# Side-chain substitutions in a minibinder against a bacterial nitroreductase family deazaflavin-dependent oxidoreductase

Target sequence: MTSSGYDCSRRPINSASSSRRTKINSSSKRSSEQYLYLISRGRRSGLPREIEIWFTEREGRFFVIAEYSTSKWVENIRSNPAVQVRVAGAQFAASARILSPETEPLLVIAVQNLSKEKYGWGDGLVVELLPSTRSEGP

Starting binder sequence: PSQEEMEALYRMMLGIRRYMKANPNLSSEEFKALNRMMMAIRRMLRRLLREYAAAGGEEEDFDDLQ

Predicted complex (target, then binder):
Amino acid sequence: MTSSGYDCSRRPINSASSSRRTKINSSSKRSSEQYLYLISRGRRSGLPREIEIWFTEREGRFFVIAEYSTSKWVENIRSNPAVQVRVAGAQFAASARILSPETEPLLVIAVQNLSKEKYGWGDGLVVELLPSTRSEGP
Amino acid sequence: PSQEEMEALYRMMLGIRRYMKANPNLSSEEFKALNRMMMAIRRMLRRLLREYAAAGGEEEDFDDLQ
């Protein structure tokens, strides 16, 4: 029963909703785009669970990669794909979609390669985060 | 012995991450090498956590270091 160090990660990621509203065209976008914050709903509890995770961007869409398909955040999005995303000073609702290398092999490989280029790692289950258009709805 | 090892690995991952956040001017190669090291430590920690659970300990999951 030695998860004490493991359990403390819950607190450091809470950066609040007052994230930067300023435009990010000053100079280096790279430093401000290292992490994405994904808020999923717990499968049983229904409570929000936020993780800080590497991401890539391609053609107006965001992608994250799970090293393990059994991670709780992956199981959460399987149960409820409605998520919140906070990245680059913006926060929005999105739909999470787990990509299959059998049905979309080229997209999966392209995203994995983008992540390898950006972070040096990209071997995993690719998840697409598609912004929701609720306010534009009808 | 595994409890202390697991805590040390977790602290090491957090330390690497803090170092990278504090040093935004690392070269791309240095940045990627540190990320690969962090991923290797994450894999090692996950293996130990699963061994601990198999030996009767509580199963743990950690999502927040990737």
């Amino acid at each position: 029963m030695t998860s004490s160090g493991y359990d403390c990660s819950r607190r450091p990621i809470n950066s609040a909703s007052s994230s930067r509203r300023t435009k990010i065209n000053s100079s280096s976008k790279r430093s401000s785009e290292q992490y994405l914050y994904l808020i999923s709903r717990g499968r049983r509890s229904g409570l929000p669970r936020e993780i800080e995770i590497w991401f890539t961007e391609r053609e107006g869409r965001f992608f994250v990669i799970a090293e393990y398909s059994t991670s709780k955040w992956v199981e959460n999005i399987r149960s409820n794909p409605a998520v919140q995303v906070r990245v680059a000073g913006a926060q929005f609702a999105a739909s999470a979609r787990i990509l299959s290398p059998e049905t979309e092999p080229l997209l999966v490989i392209a995203v994995q390669n983008l992540s390898k280029e950006k972070y040096g790692w990209g071997d995993g289950l690719v998840v697409e985060l598609l912004p929701s258009t609720r306010s534009e709805g009808p | 012995p595994s409890q202390e090892e697991m805590e040390a690995l977790y602290r090491m991952m957090l330390g690497i991450r803090r170092y990278m956040k504090a040093n935004p001017n690392l070269s791309s190669e240095e940045f990627k090498a540190l990320n690969r090291m962090m991923m290797a430590i994450r894999r090692m920690l996950r293996r130990l956590l699963r061994e601990y659970a198999a030996a009767g300990g509580e199963e743990e999951d950690f999502d927040d270091l990737q």

All structures and binding changes described here were computed predictions, not laboratory measurements.

## The two helices and the tail

The first candidate changed the binder's Arg46 to Leu. In helix 2, the arginine had rested against the target's Tyr68 and hydrogen-bonded to its Thr70. Compared with the baseline, here the starting design, the candidate showed a predicted loss of affinity. It could not be placed reliably, but a purely hydrocarbon side chain may have suited this partly polar site poorly.

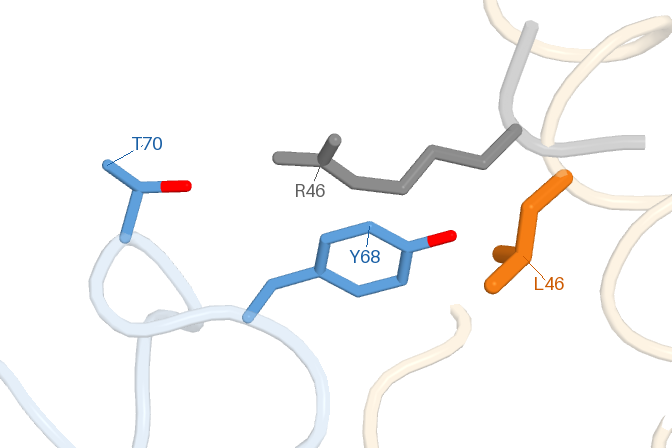
Arg46 to Leu near the target's Tyr68 and Thr70, with the old side chain gray, the new one orange and target residues blue. Each close-up shows one of several predicted models, with close polar atoms joined by dashes; a bond that most other predictions lack is treated as absent in the text.

Met38 to Tyr replaced a helix 2 residue that lay against the target's Trp54. The substitution left the binder's predicted hold tighter, and became part of the baseline. The tyrosine only grazed Trp54, but the binder shifted, bringing its Arg43 against the target's Glu67 and its Asp64 against the target's Ile51. The benefit was therefore probably indirect.

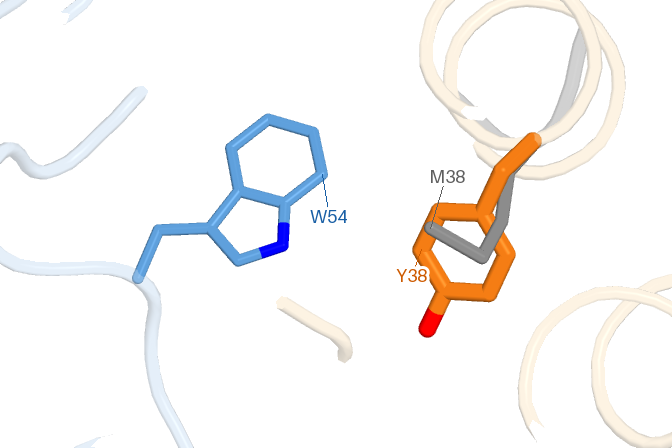
Met38 to Tyr beside the target's Trp54.

Lys21 to Ile altered helix 1, where the lysine touched the target's Tyr35 and formed a salt bridge with its Glu52. The prediction was sharply reduced binding. No dependable binding position emerged; the likely cause was that short, uncharged isoleucine could not pair with the glutamate.

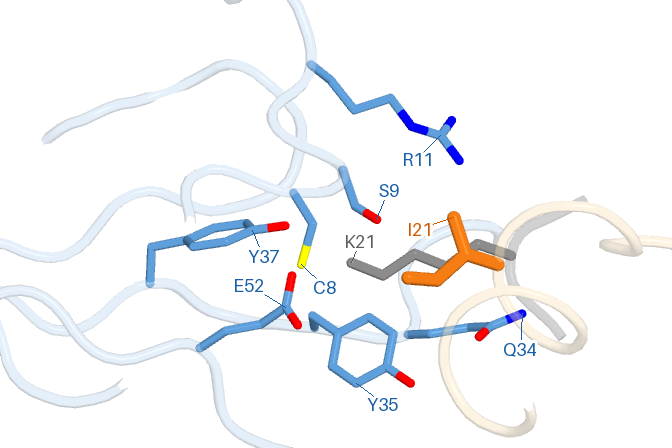
Lys21 to Ile, laid onto the earlier pose, near the target's Tyr35 and Glu52.

The next candidate changed Arg46 to Met, at a binder position that in this baseline leaned on the target's Tyr68. The substitution impaired predicted binding. Methionine still reached Tyr68, while elsewhere the binder gained contacts through Arg17 and Gln66 and lost one through Asp64. These changes offered no clear explanation, although both nonpolar replacements had now fared poorly.

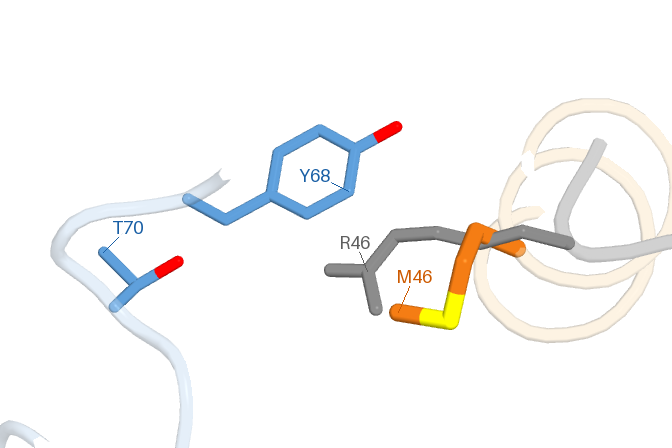
Arg46 to Met near the target's Tyr68 and Thr70.

Asp61 to Lys reversed a charge in the binder's tail, where the aspartate formed a salt bridge with the target's Lys72. The modelled complex appeared far less stable than the baseline. Its arrangement was uncertain, but attraction had presumably given way to repulsion between like charges.

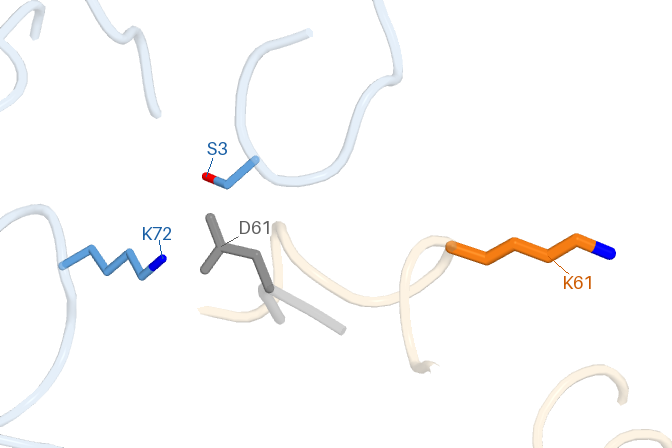
Asp61 to Lys, laid onto the earlier pose, near the target's Ser3 and Lys72.

## Helix 1 and the target's Tyr35

Met20 to Gln replaced a binder residue that only brushed the target's Gln34 and Tyr35. The candidate's predicted affinity was higher, and it became the baseline. Glutamine remained in light contact with Tyr35, the binder shifted, and its Lys32 stopped packing against the target's Glu117. These contacts did not explain the gain, though an amide may have suited the edge of the interface.

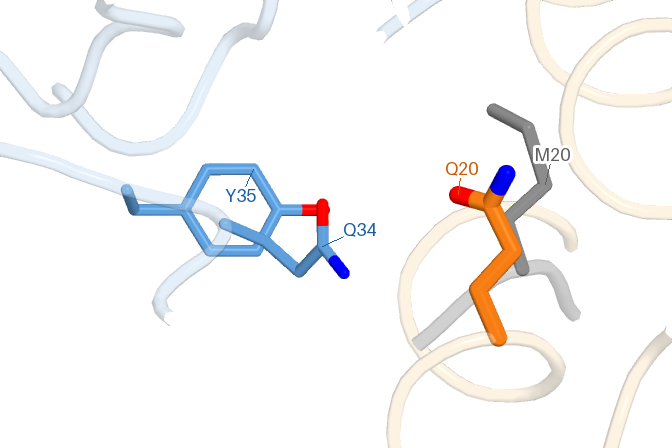
Met20 to Gln beside the target's Gln34 and Tyr35.

Arg17 to Leu removed a binder side chain that packed against and hydrogen-bonded to the target's Tyr35 while pairing with its Glu52. Relative to the baseline, the candidate showed a large predicted loss of affinity. Leucine scarcely reached the target's Pro12 and Tyr35, and as the binder moved, its Lys21 also lost Tyr35 and Glu52. One substitution thus seemed to undo a whole polar cluster.

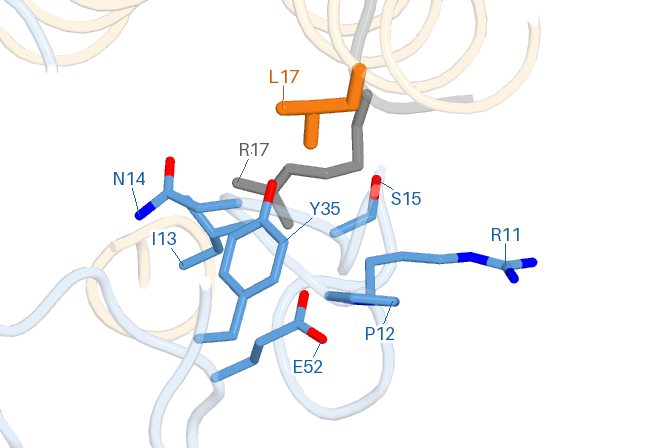
Arg17 to Leu near the target's Pro12, Tyr35 and Glu52.

Arg17 to Phe put an aromatic ring in place of the same arginine. It left the predicted hold looser. The ring packed against the target's Pro12 and Tyr35, perhaps explaining why the loss was smaller than with leucine. However, the binder's Lys21 again disengaged, and its Arg42 left the target's Tyr68. Packing apparently could not replace the charge.

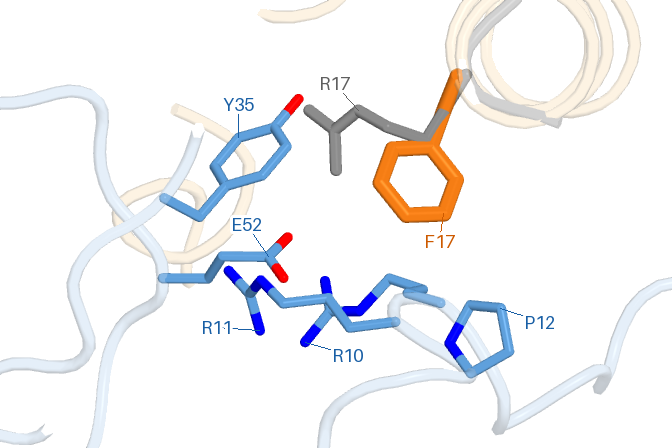
Arg17 to Phe near the target's Pro12, Tyr35 and Glu52.

Glu7 to Gln neutralized a helix 1 residue with no lasting target contact. Predicted binding was essentially unchanged, and the baseline was kept. Although the binder shifted, glutamine found no steady partner either, suggesting that this charge mattered little.

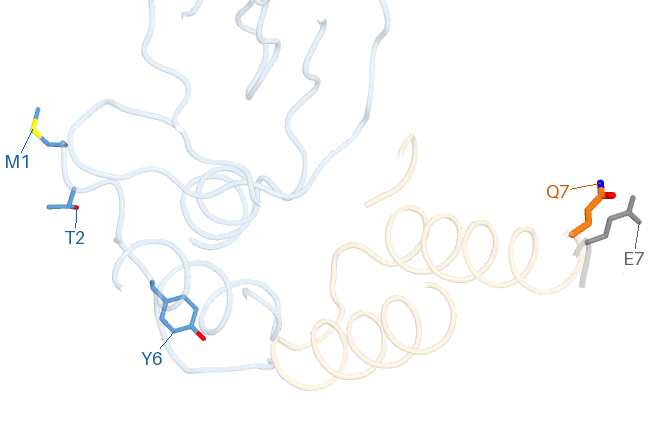
Glu7 to Gln with the target's Met1, Thr2 and Tyr6.

## The tail and the middle of helix 2

Gln66 to Met changed the binder's last residue, which lay against the target's Ile53 and hydrogen-bonded to the backbone of its Ile65. The substitution had little effect on predicted binding and was not retained. In a shifted pose, methionine packed against the target's Ile53, Trp54 and Trp121, with backbone hydrogen bonds to its Glu52 and Trp54. These may have offset the lost bond to Ile65.

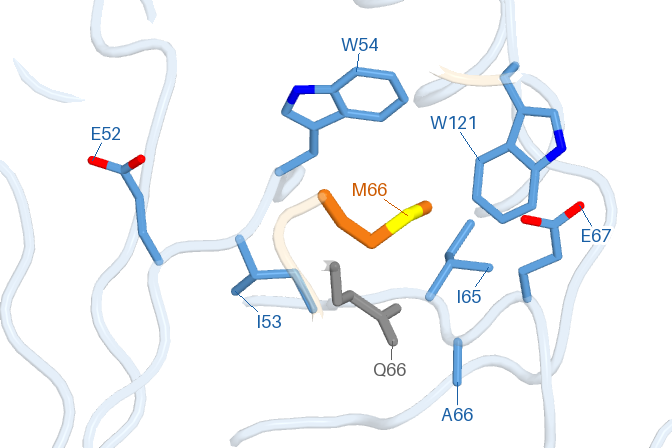
Gln66 to Met among the target's Glu52, Ile53, Trp54 and Trp121.

Tyr38 to Phe removed the hydroxyl from a binder residue that by now had no steady target contact. The modelled complex appeared more stable, and this candidate became the baseline. Phenylalanine just brushed the target's Trp54, but the binder shifted and its tail engaged further. Its Asp63 hydrogen-bonded to the target's Ser71, its Asp64 paired backbone to backbone with the target's Glu52, and its Leu65 packed against that glutamate. The gain plausibly came from this reseating.

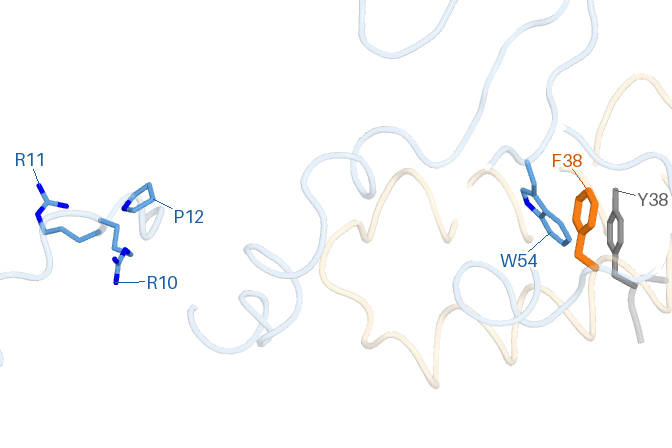
Tyr38 to Phe near the target's Pro12 and Trp54.

Arg43 to Lys exchanged a binder residue that formed a salt bridge with the target's Glu67. Predicted affinity was about the same, so arginine stayed. Lysine only skimmed the target's Glu67 and Tyr68. The retained positive charge, or the binder's neighboring Arg42, may have made the bridge dispensable.

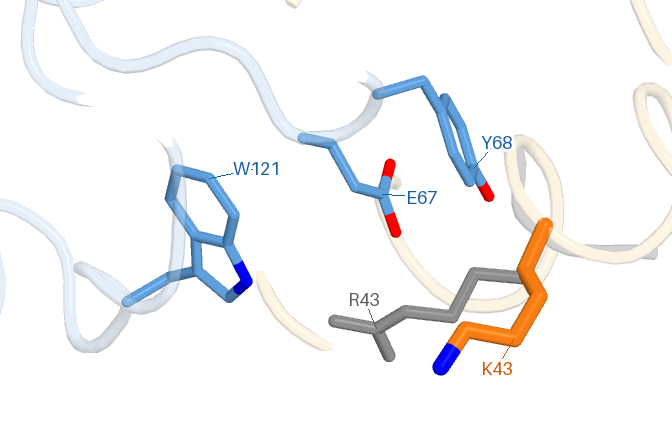
Arg43 to Lys near the target's Glu67, Tyr68 and Trp121.

Phe38 to Trp enlarged the binder ring that grazed the target's Trp54. Against the baseline, the candidate showed a predicted loss of affinity. Tryptophan touched Trp54 just as lightly, while the binder moved: its Met39 left the target's Glu67, and its Asp63 and Asp64 lost their recently gained hydrogen bonds. The larger ring probably disturbed the fit.

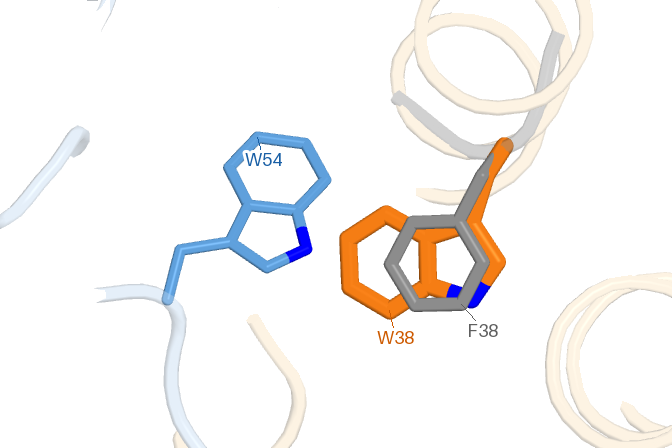
Phe38 to Trp beside the target's Trp54.

Arg46 to Gln replaced the binder arginine that again contacted the target's Tyr68 and Thr70. It left the predicted hold much as it was and was not adopted. Glutamine kept the packing against Tyr68 without the hydrogen bond to Thr70. Taken with leucine and methionine, tried on earlier baselines, this suggested that polarity mattered more than the charge or that particular bond.

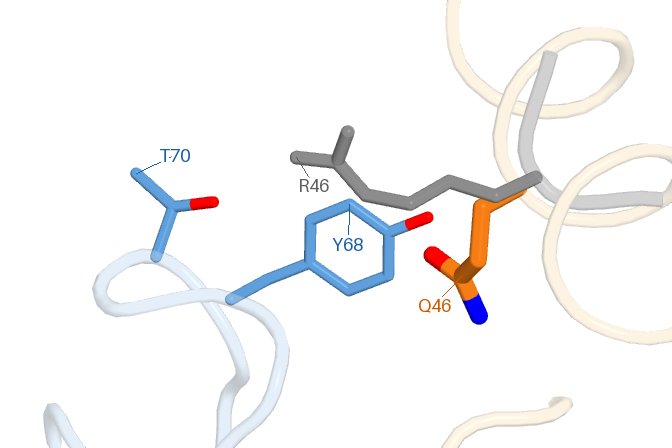
Arg46 to Gln near the target's Tyr68 and Thr70.

Gln66 to Val shortened the binder's last side chain. The glutamine now paired backbone to backbone with the target's Glu52 and Trp54, packed against its Ile53 and Trp121, and hydrogen-bonded to the backbone of its Ile65 and Glu67. The prediction was reduced binding. Valine kept only Ile53, and the shifted binder lost contacts through Met39, Asp63 and Leu65. Branching so near the backbone may have hindered the tail's pairing with the target.

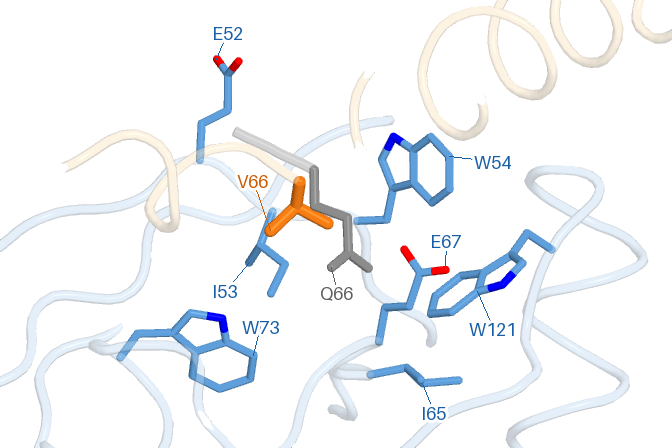
Gln66 to Val among the target's Glu52, Ile53, Trp54 and Trp121.

Gln66 to Asn replaced the same glutamine with a shorter amide. It had no appreciable effect on predicted binding, and glutamine was kept. Asparagine held the target's Ile53 and the backbone pairing with its Glu52 and Trp54, though the residue's other contacts lapsed and the binder's Met39 left the target's Glu67. Methionine had also made backbone bonds here, so these seemed to be the important feature.

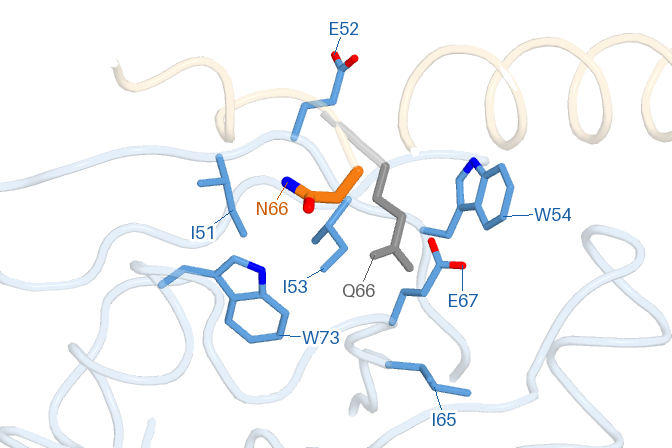
Gln66 to Asn among the target's Glu52, Ile53 and Trp54.

## The start of helix 2 and the target's Tyr119

Asn35 to His changed a binder residue that rested on the target's Trp54 and hydrogen-bonded to the backbone of its Tyr119. The modelled complex appeared much less stable than the baseline. Histidine retained the packing but not the hydrogen bond, and the binder's Gln66 lost the target's Trp121. The bulkier ring probably could not reproduce the amide's geometry.

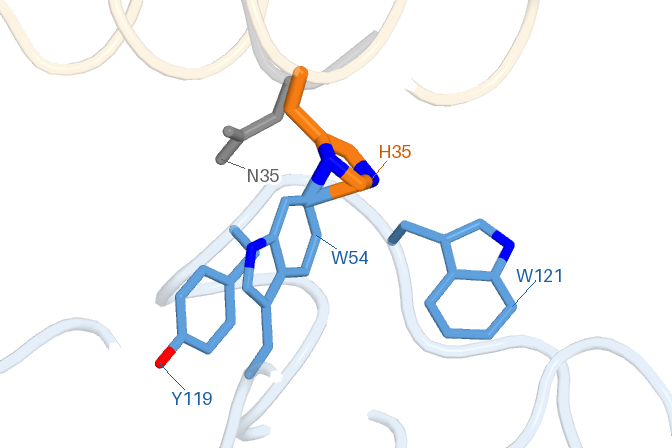
Asn35 to His among the target's Trp54, Tyr119 and Trp121.

Lys32 to His replaced a binder residue that packed against the target's Tyr119 and Gly120 and hydrogen-bonded to the backbone of its Glu117. Predicted affinity was about the same, so the baseline stood. Histidine kept those contacts and added backbone-directed hydrogen bonds to the target's Lys118 and Gly120. The binder's Glu59 paired with the target's Lys72, while its Gln66 lost the target's Trp121. Gains and losses may have cancelled.

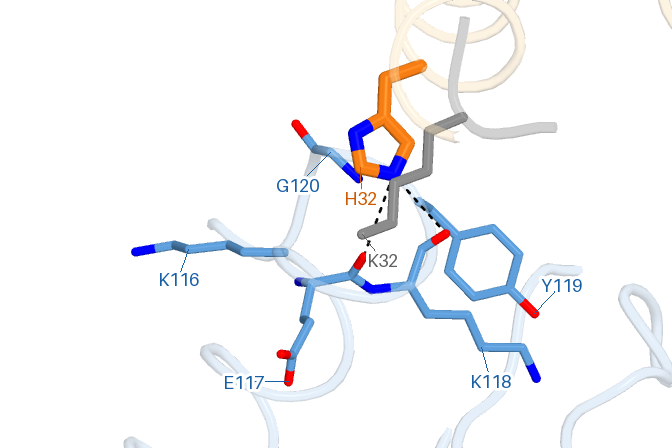
Lys32 to His beside the target's Glu117, Lys118, Tyr119 and Gly120.

## The complete interface

The best design carried Met20 to Gln and Met38 to Phe, the latter reached through tyrosine. It was predicted to bind far better than the starting design, with a confidently modelled interface in which its Gln20 hydrogen-bonded to the target's Tyr35.

Final binder sequence: PSQEEMEALYRMMLGIRRYQKANPNLSSEEFKALNRMFMAIRRMLRRLLREYAAAGGEEEDFDDLQ

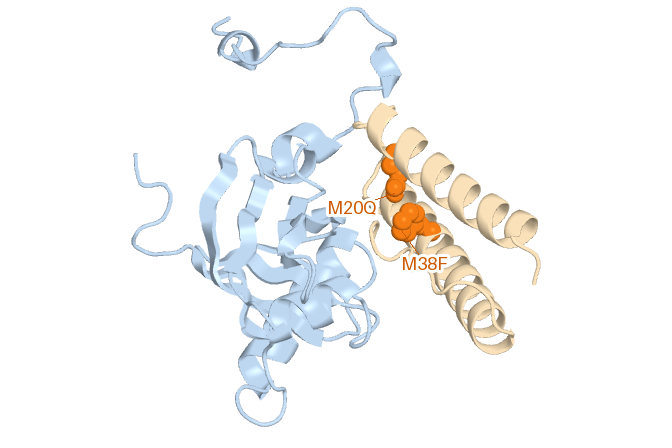
The final complex, with the target pale blue, the binder pale orange and side chains that differ from the start as orange spheres.

The predictions favored charge complementarity: the binder's Arg17 and Lys21 facing the target's Glu52, and its acidic Asp61 facing the target's Lys72. In helix 2 they favored the small amide of Asn35 against the target's Tyr119 backbone, phenylalanine at 38, and a polar residue at 46. The binder's Phe31, Met39 and Arg42 also made contacts but were never varied. At the tail, the predictions favored backbone pairing with the target's Glu52 and Trp54, which glutamine, asparagine and methionine at binder position 66 all allowed. Binder positions 7, 32 and 43 tolerated the polar replacements tried.

The choices to avoid in the binder, according to these predictions, were nonpolar residues at 17, 21 and 46, a positive charge at 61, histidine at 35, tryptophan at 38 and valine at 66.